The surface that the binder covered on YtxJ, a bacillithiol system redox-active protein from a Planctomycetota bacterium, was built from helices and loops. It offered a small nonpolar patch of cysteine, proline and isoleucine, along with polar and charged side chains.

Target sequence: MPRSRAAAKLRGMTTRRITTKHEYEASFQAPLFLLFKHSPTCPISARAFREYEIFAAAHADVPTAWVHVIDERPLARDASARTGVEHQSPQALLLAHGKAVWNASHDAISRTSLAAACGAQRS

Starting minibinder, 86 residues: QRLDVHLRGLSREKAERILEEKRDELLRLARENTGDSEIESVGLLAPYYDPVNDDNEIYFLLRSKSGDSYYALVKNDGRIRFFKYQ

A model of the two together, with the target as the first chain:
């Protein structure tokens, strides 16, 4: 629940966009990180991103950020090279100490599937 | 531009059947619409179905020998549009 306008604004920033290599590398150093690949002009990506945003708002304890597959294409493609997960857009990668332990693309991305994947990693 | 299909009662299984039946037509339409004659393959990205509003869509992924990719959006009445897939 939003408590103040400042708190609500800060809470909304939990779905931040990665725009630098430094931010990107940090996602691979974390014990757990949900990395989302997004193409904002694509309807299939927009549908999945809405589900991702709903998930992120409900699970503030899961570190997460998204990368723009066009504007940050080298980072989006590097994520596939490092993890061995074929590039898709949209795509969610759940990283545990830099290793992809779960992924989903397109309509497989939902608030439910994201929650289940993160829950499985914490059990 | 249209595929001769309708999406009433859409399911993943129906979407797969449409892909199998319309593969060559999808490739031809994709090449014509994108101007990329090197498009070689098409696969299923996602079906979306909304039984409340009978609002159904299929997205297909098209890949080119050039390294480019595209998606096709098919609507209830078979209308089809093509876009860059990134």
């Amino acid at each position: 629940m939003p408590r103040s306008r400042a708190a609500a604004k800060l809470r909304g920033m939990t779905t931040r966009r990665i725009t630098t290599k430094h931010e990107y590398e940090a996602s691979f150093q974390a014990p757990l990180f949900l990395l989302f690949k997004h193409s904002p002009t694509c309807p299939i990506s927009a549908r999945a991103f809405r589900e991702y945003e709903i998930f992120a708002a409900a699970h503030a304890d899961v570190p997460t950020a998204w990368v723009h597959v066009i504007d940050e294409r080298p980072l989006a493609r590097d994520a596939s090279a490092r993890t061995g997960v074929e590039h898709q857009s949209p795509q969610a990668l759940l990283l545990a100490h830099g290793k992809a332990v779960w992924n989903a693309s397109h309509d497989a991305i939902s608030r439910t599937s994201l929650a289940a994947a993160c829950g499985a990693q914490r059990s | 531009q249209r595929l001769d299909v309708h999406l009433r009662g859409l399911s993943r299984e129906k979407a797969e059947r449409i892909l199998e039946e319309k593969r060559d037509e999808l490739l031809r339409l994709a090449r014509e619409n994108t101007g990329d004659s090197e498009i070689e393959s098409v696969g299923l990205l996602a079906p979306y179905y909304d039984p409340v509003n009978d609002d159904n869509e299929i997205y297909f992924l098209l890949r080119s020998k050039s390294g480019d990719s595209y998606y096709a959006l098919v609507k209830n009445d078979g209308r089809i549009r093509f876009f860059k897939y990134q």

The binder laid its strands over the target's C42, P43 and I44. Its R12, E57 and R63 formed salt bridges with the target's D107, R47 and E86, respectively, and its tail reached the loop spanning target H87 to S89. All structures and effects described here are a model's predictions, plausible but not verified by measurement. Each mutant was made from, and compared with, the best design so far, called the current lead.

The first mutation was Y85->P in the binder's tail, where tyrosine hydrogen-bonded to target Q88, H106 and the backbone of S89. Predicted binding was far weaker, and the mutant could not be placed reliably on the target. Proline has neither the reach nor the hydroxyl of tyrosine, so it probably could not sustain those bonds.

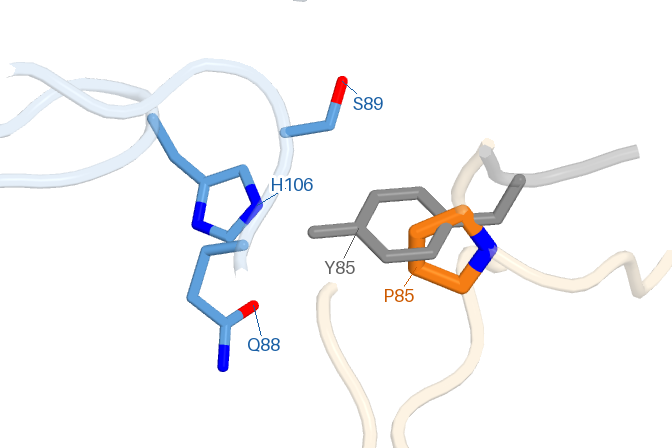
Y85->P near target Q88, S89 and H106, with the old side chain in gray, the new one in orange and target residues in blue. Only one of the repeated predictions is pictured each time, with dashes for its possible hydrogen bonds; the text follows the consensus of the predictions, so the two can differ.

L45->P altered a leucine in the first strand that rested against target I44 and H106. It was predicted to destabilize the complex severely. No dependable binding arrangement emerged, perhaps because proline both offers less nonpolar surface and disrupts the backbone hydrogen bonding of a sheet.

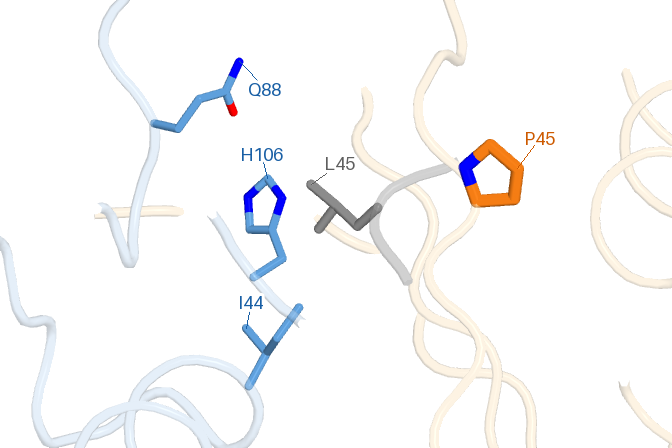
L45->P, laid onto the earlier design's pose, beside target I44, Q88 and H106.

L45->I replaced the same leucine with its isomer. Predicted binding was much stronger, and this mutant became the current lead. Isoleucine touched the same target residues, I44 and H106, so the contacts alone did not explain the gain. Its beta-branched side chain favors strand geometry and may have fitted more snugly.

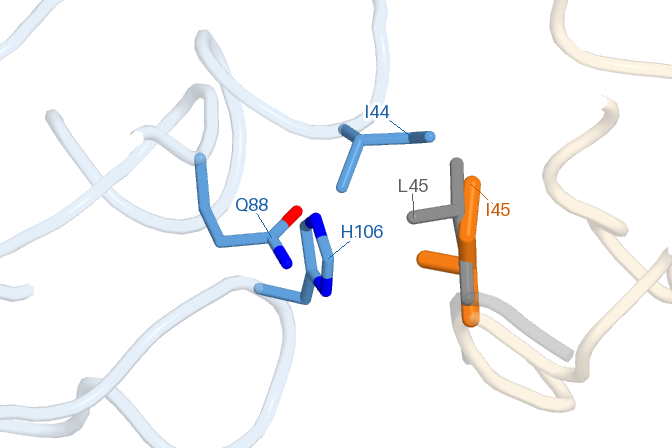
L45->I with target I44, Q88 and H106.

Y85->N returned to the tail tyrosine, which now lay against target S89 as well as making its hydrogen bonds. The mutation was predicted to destabilize the complex greatly, and the binder's position became uncertain. Asparagine can form hydrogen bonds, but was probably too short to stand in for the ring and its hydroxyl.

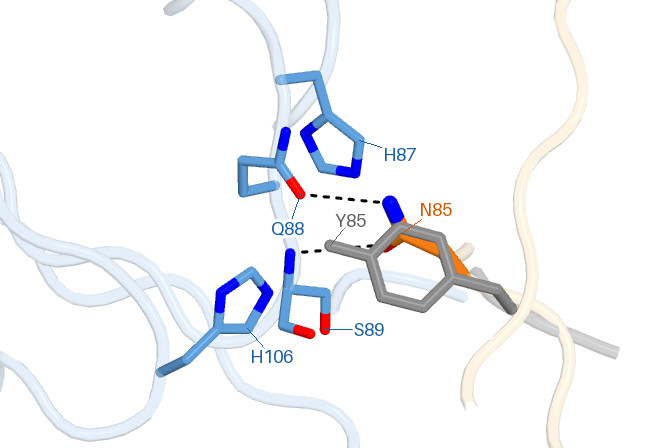
Y85->N near target H87, Q88, S89 and H106.

A46->E + Y48->A + Y71->D changed three strand residues. Binder A46 had touched target D107, Y48 had lain against target R47 and D107, and Y71 had covered target C42 and I44. Predicted binding was far weaker, with no trustworthy model of the complex. Losing two rings and putting acids near an aspartate and a nonpolar patch could all have contributed.

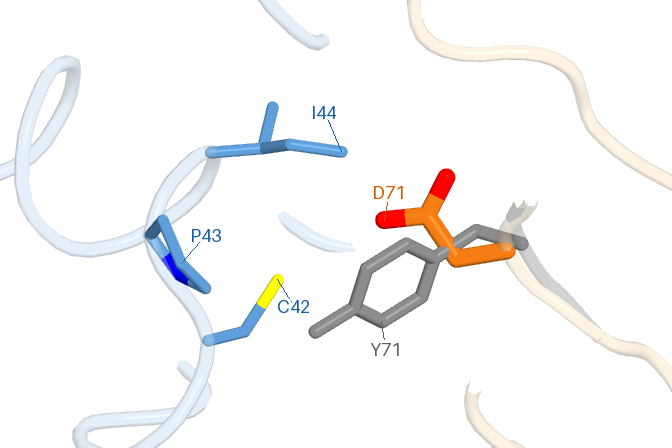
Y71->D, laid onto the earlier design's pose, with target C42, P43 and I44.

In V42->P + I45->L + E57->I, the valine had no persistent target contact, the isoleucine touched target I44 and H106, and the glutamate paired with target R47. A large destabilization was predicted, and no clear placement was found. The mutant undid the earlier gain, removed a salt-bridging charge and put proline in a strand, and these effects could not be separated.

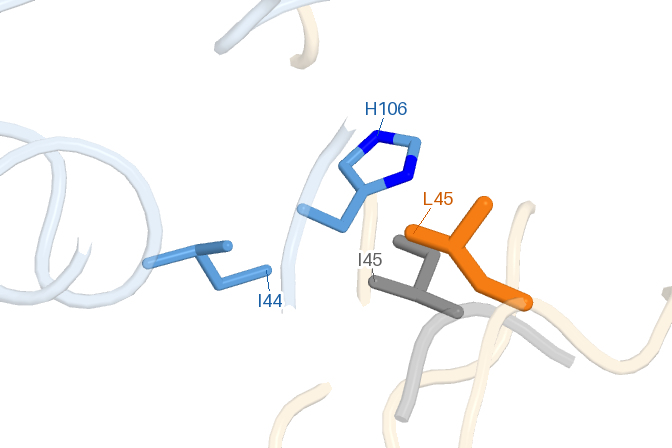
I45->L beside target I44 and H106.

L73->Q changed a third-strand leucine that made no lasting contact with the target. It was predicted to stabilize the complex and was carried forward in the current lead. The glutamine only grazed target P43, too little to account for the gain, although a polar side chain may have suited this edge of the interface.

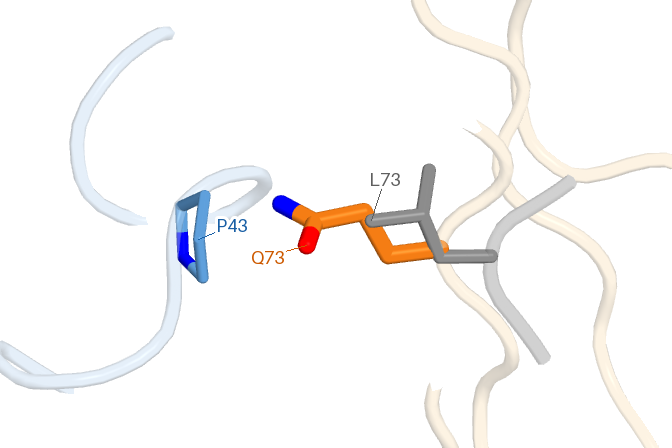
L73->Q near target P43.

P47->L replaced a first-strand proline that brushed target D107. Predicted binding was weaker, and the mutant was set aside. Leucine did form a backbone hydrogen bond with D107, plausibly through the amide hydrogen that proline lacks, so the visible contacts left the loss unexplained.

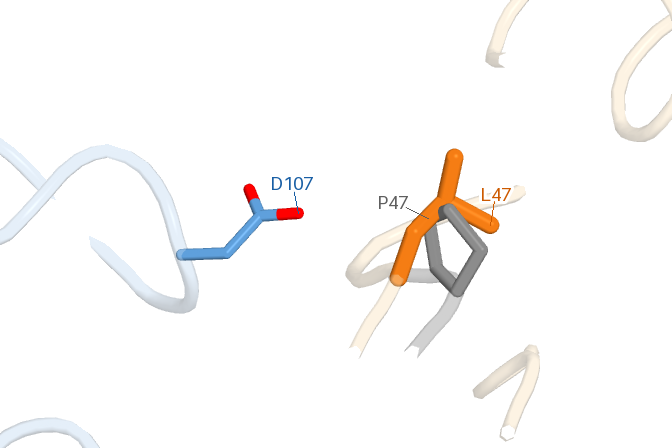
P47->L next to target D107.

E16->R reversed a charge in the binder's first helix, at a position with no regular target partner. Predicted binding was essentially unchanged, and the current lead stayed. The arginine found no partner either, which probably explains why its charge mattered so little.

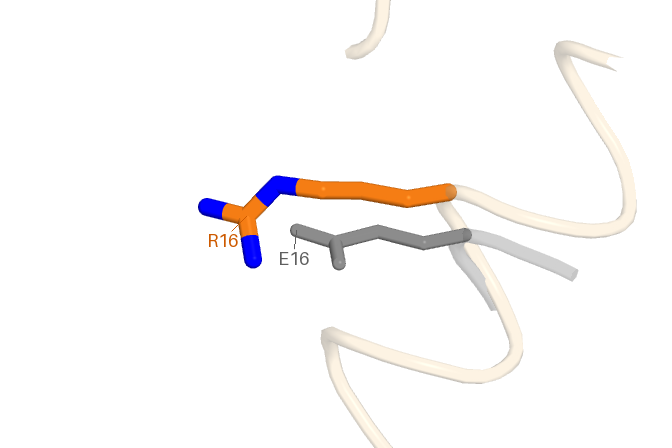
E16->R, with no target residue close enough to be drawn.

S37->E + I45->L + Y48->F combined changes to a loop serine clear of the target, the isoleucine on target I44 and H106, and the tyrosine on target R47 and D107. Together they were predicted to destabilize the complex markedly. The glutamate stayed clear and the leucine kept the same partners, while the phenylalanine lay against target P43 and R47, no longer D107. Given the earlier comparison, the return to leucine was a likely contributor, leaving the cost of the missing hydroxyl unknown.

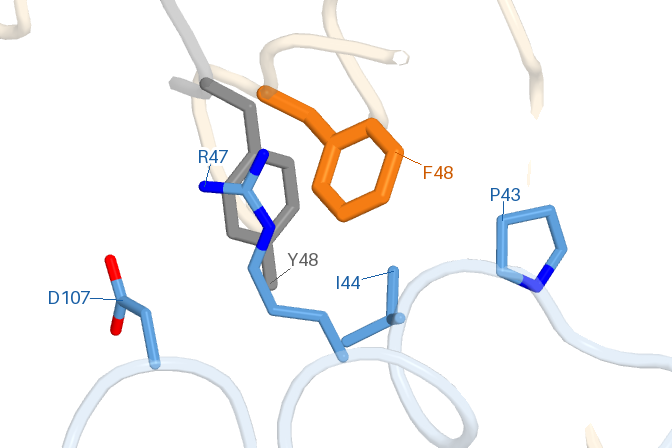
Y48->F with target P43, I44, R47 and D107.

Q86->Y changed the binder's last residue, which rested on target I70, hydrogen-bonded to target R73 and made backbone hydrogen bonds with target R77 and H87. Predicted binding stayed about level, and the mutation was not kept. Tyrosine lost the bond to R73 but preserved the rest, suggesting that this bond was dispensable or that the ring made up for it.

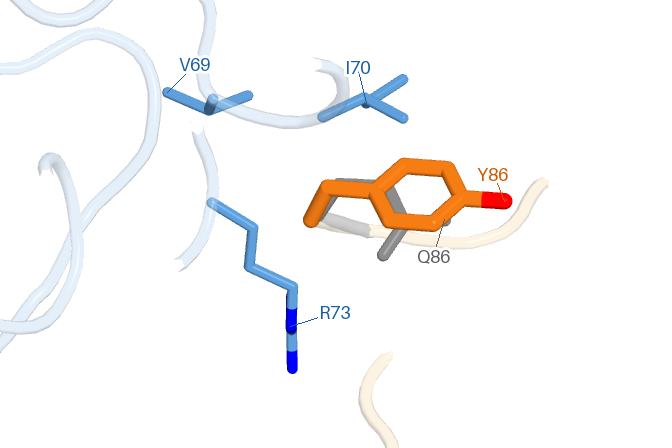
Q86->Y near target V69, I70 and R73.

S37->E next changed the non-contacting loop serine by itself. It was predicted to leave the complex about as stable as before and was not adopted. The glutamate again stayed off the target, which pointed to binder positions 45 and 48 as the source of the preceding triple mutant's loss.

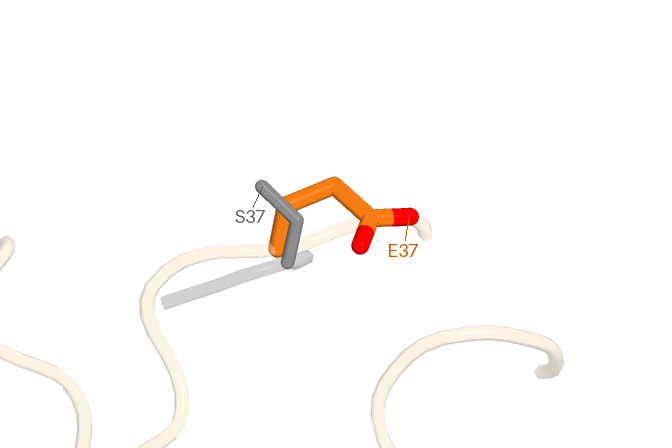
S37->E, with no target residue within drawing range.

Y48->K put lysine in place of the tyrosine lying on target R47 and D107. Predicted binding was much weaker. The lysine scarcely reached R47, binder E57 lost its salt bridge to that arginine, and binder Y71 came away from target P43 and I44. A positive charge probably suited the arginine poorly, whereas the ring may have helped hold this whole region in place.

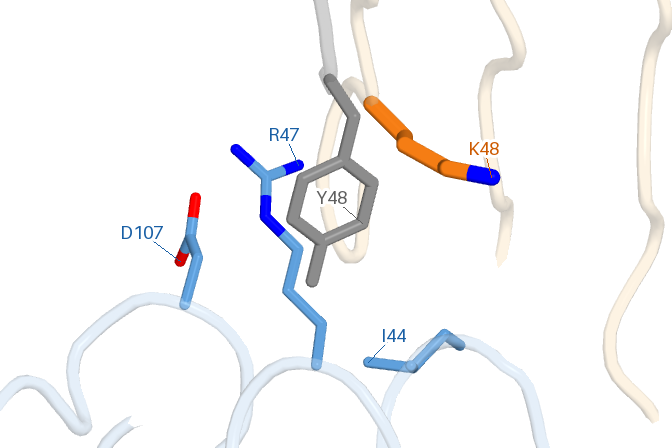
Y48->K with target I44, R47 and D107.

Y71->W + Q73->V + Y85->E altered the tyrosine covering target C42, P43 and I44, the glutamine grazing P43, and the tail tyrosine bonded to target Q88, S89 and H106. The combination was predicted to be strongly destabilizing and gave no reliable docked structure. Losing Y85 may have been enough, as in its earlier replacements, so the other two mutations could not be judged.

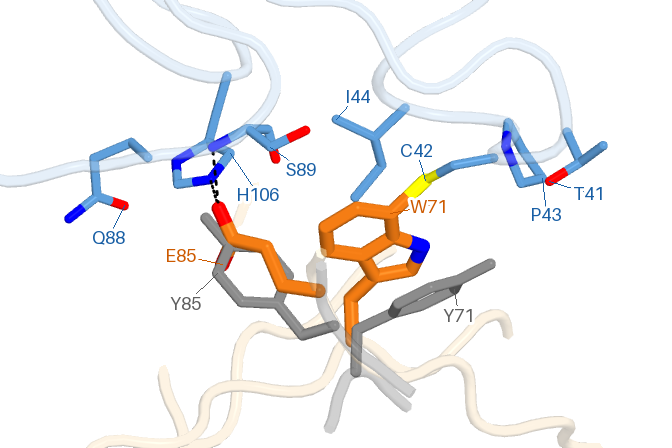
Y71->W and Y85->E with target T41 to I44, Q88, S89 and H106.

H6->N + P47->L + N56->A changed a loop histidine and a second-strand asparagine, neither in steady touch with the target, along with the proline brushing target D107. Predicted binding was stronger, and the current lead took on all three. Leucine again made its backbone bond to D107, the other two stayed off the target, and binder Y71 lost contact with target I44. Since P47->L alone had been unfavorable, the gain apparently depended on one or both companions, perhaps through the binder's own fold.

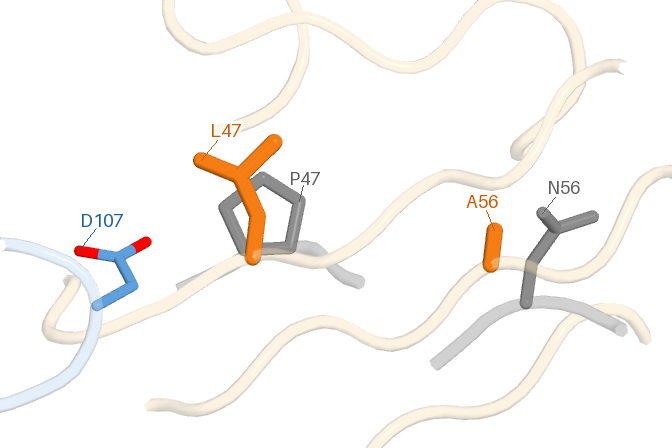
P47->L and N56->A, shown with target D107.

A46->K + Y59->F + Q86->S changed the alanine against target D107, the tyrosine on target P43 and I44, and the terminal glutamine engaging target I70, R73, R77 and H87. Predicted binding was far weaker, and the model settled on no convincing complex. Lysine may have crowded a site that suited alanine, but the lost hydroxyl or the shorter terminal side chain could also have been responsible.

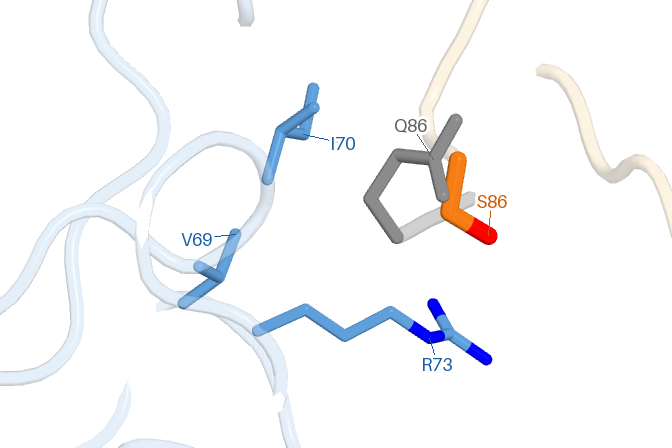
Q86->S near target V69, I70 and R73.

The best design overall carried H6->N + L45->I + P47->L + N56->A + L73->Q. Its interface was modelled with confidence, and its predicted binding was far stronger than that of the starting design.

Final sequence: QRLDVNLRGLSREKAERILEEKRDELLRLARENTGDSEIESVGLIALYYDPVNDDAEIYFLLRSKSGDSYYAQVKNDGRIRFFKYQ

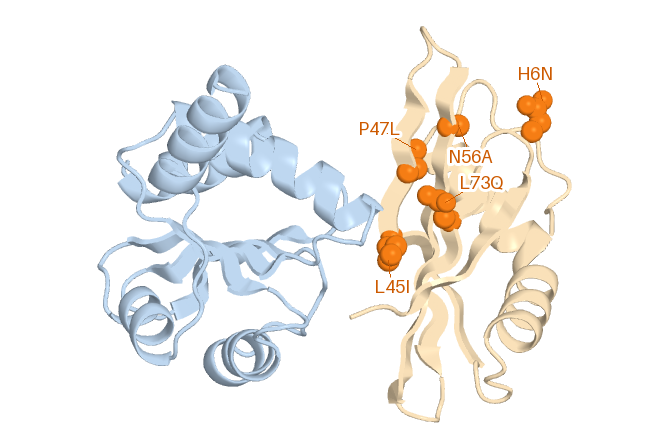
The final complex, with the target in pale blue, the binder in pale orange and side chains that differ from the start as orange spheres.

The predictions favored a beta-branched nonpolar residue, isoleucine, at binder position 45 against target I44 and H106. They also favored tyrosine at binder 48 beside target R47 and D107, and tyrosine at 85 to reach target Q88, S89 and H106. Glutamine was preferred to leucine at binder 73, while leucine at 47 was favored only alongside the changes at 6 and 56.

The best design also kept a small A46, the aromatic Y59 and Y71 over the target's nonpolar patch, and the salt bridges from R12, E57 and R63, although none was tested alone. Binder positions 16, 37 and 86 tolerated the single replacements tried. The predictions argued against proline or leucine at binder 45, a positive charge at 48, and shorter substitutes for the tyrosine at 85.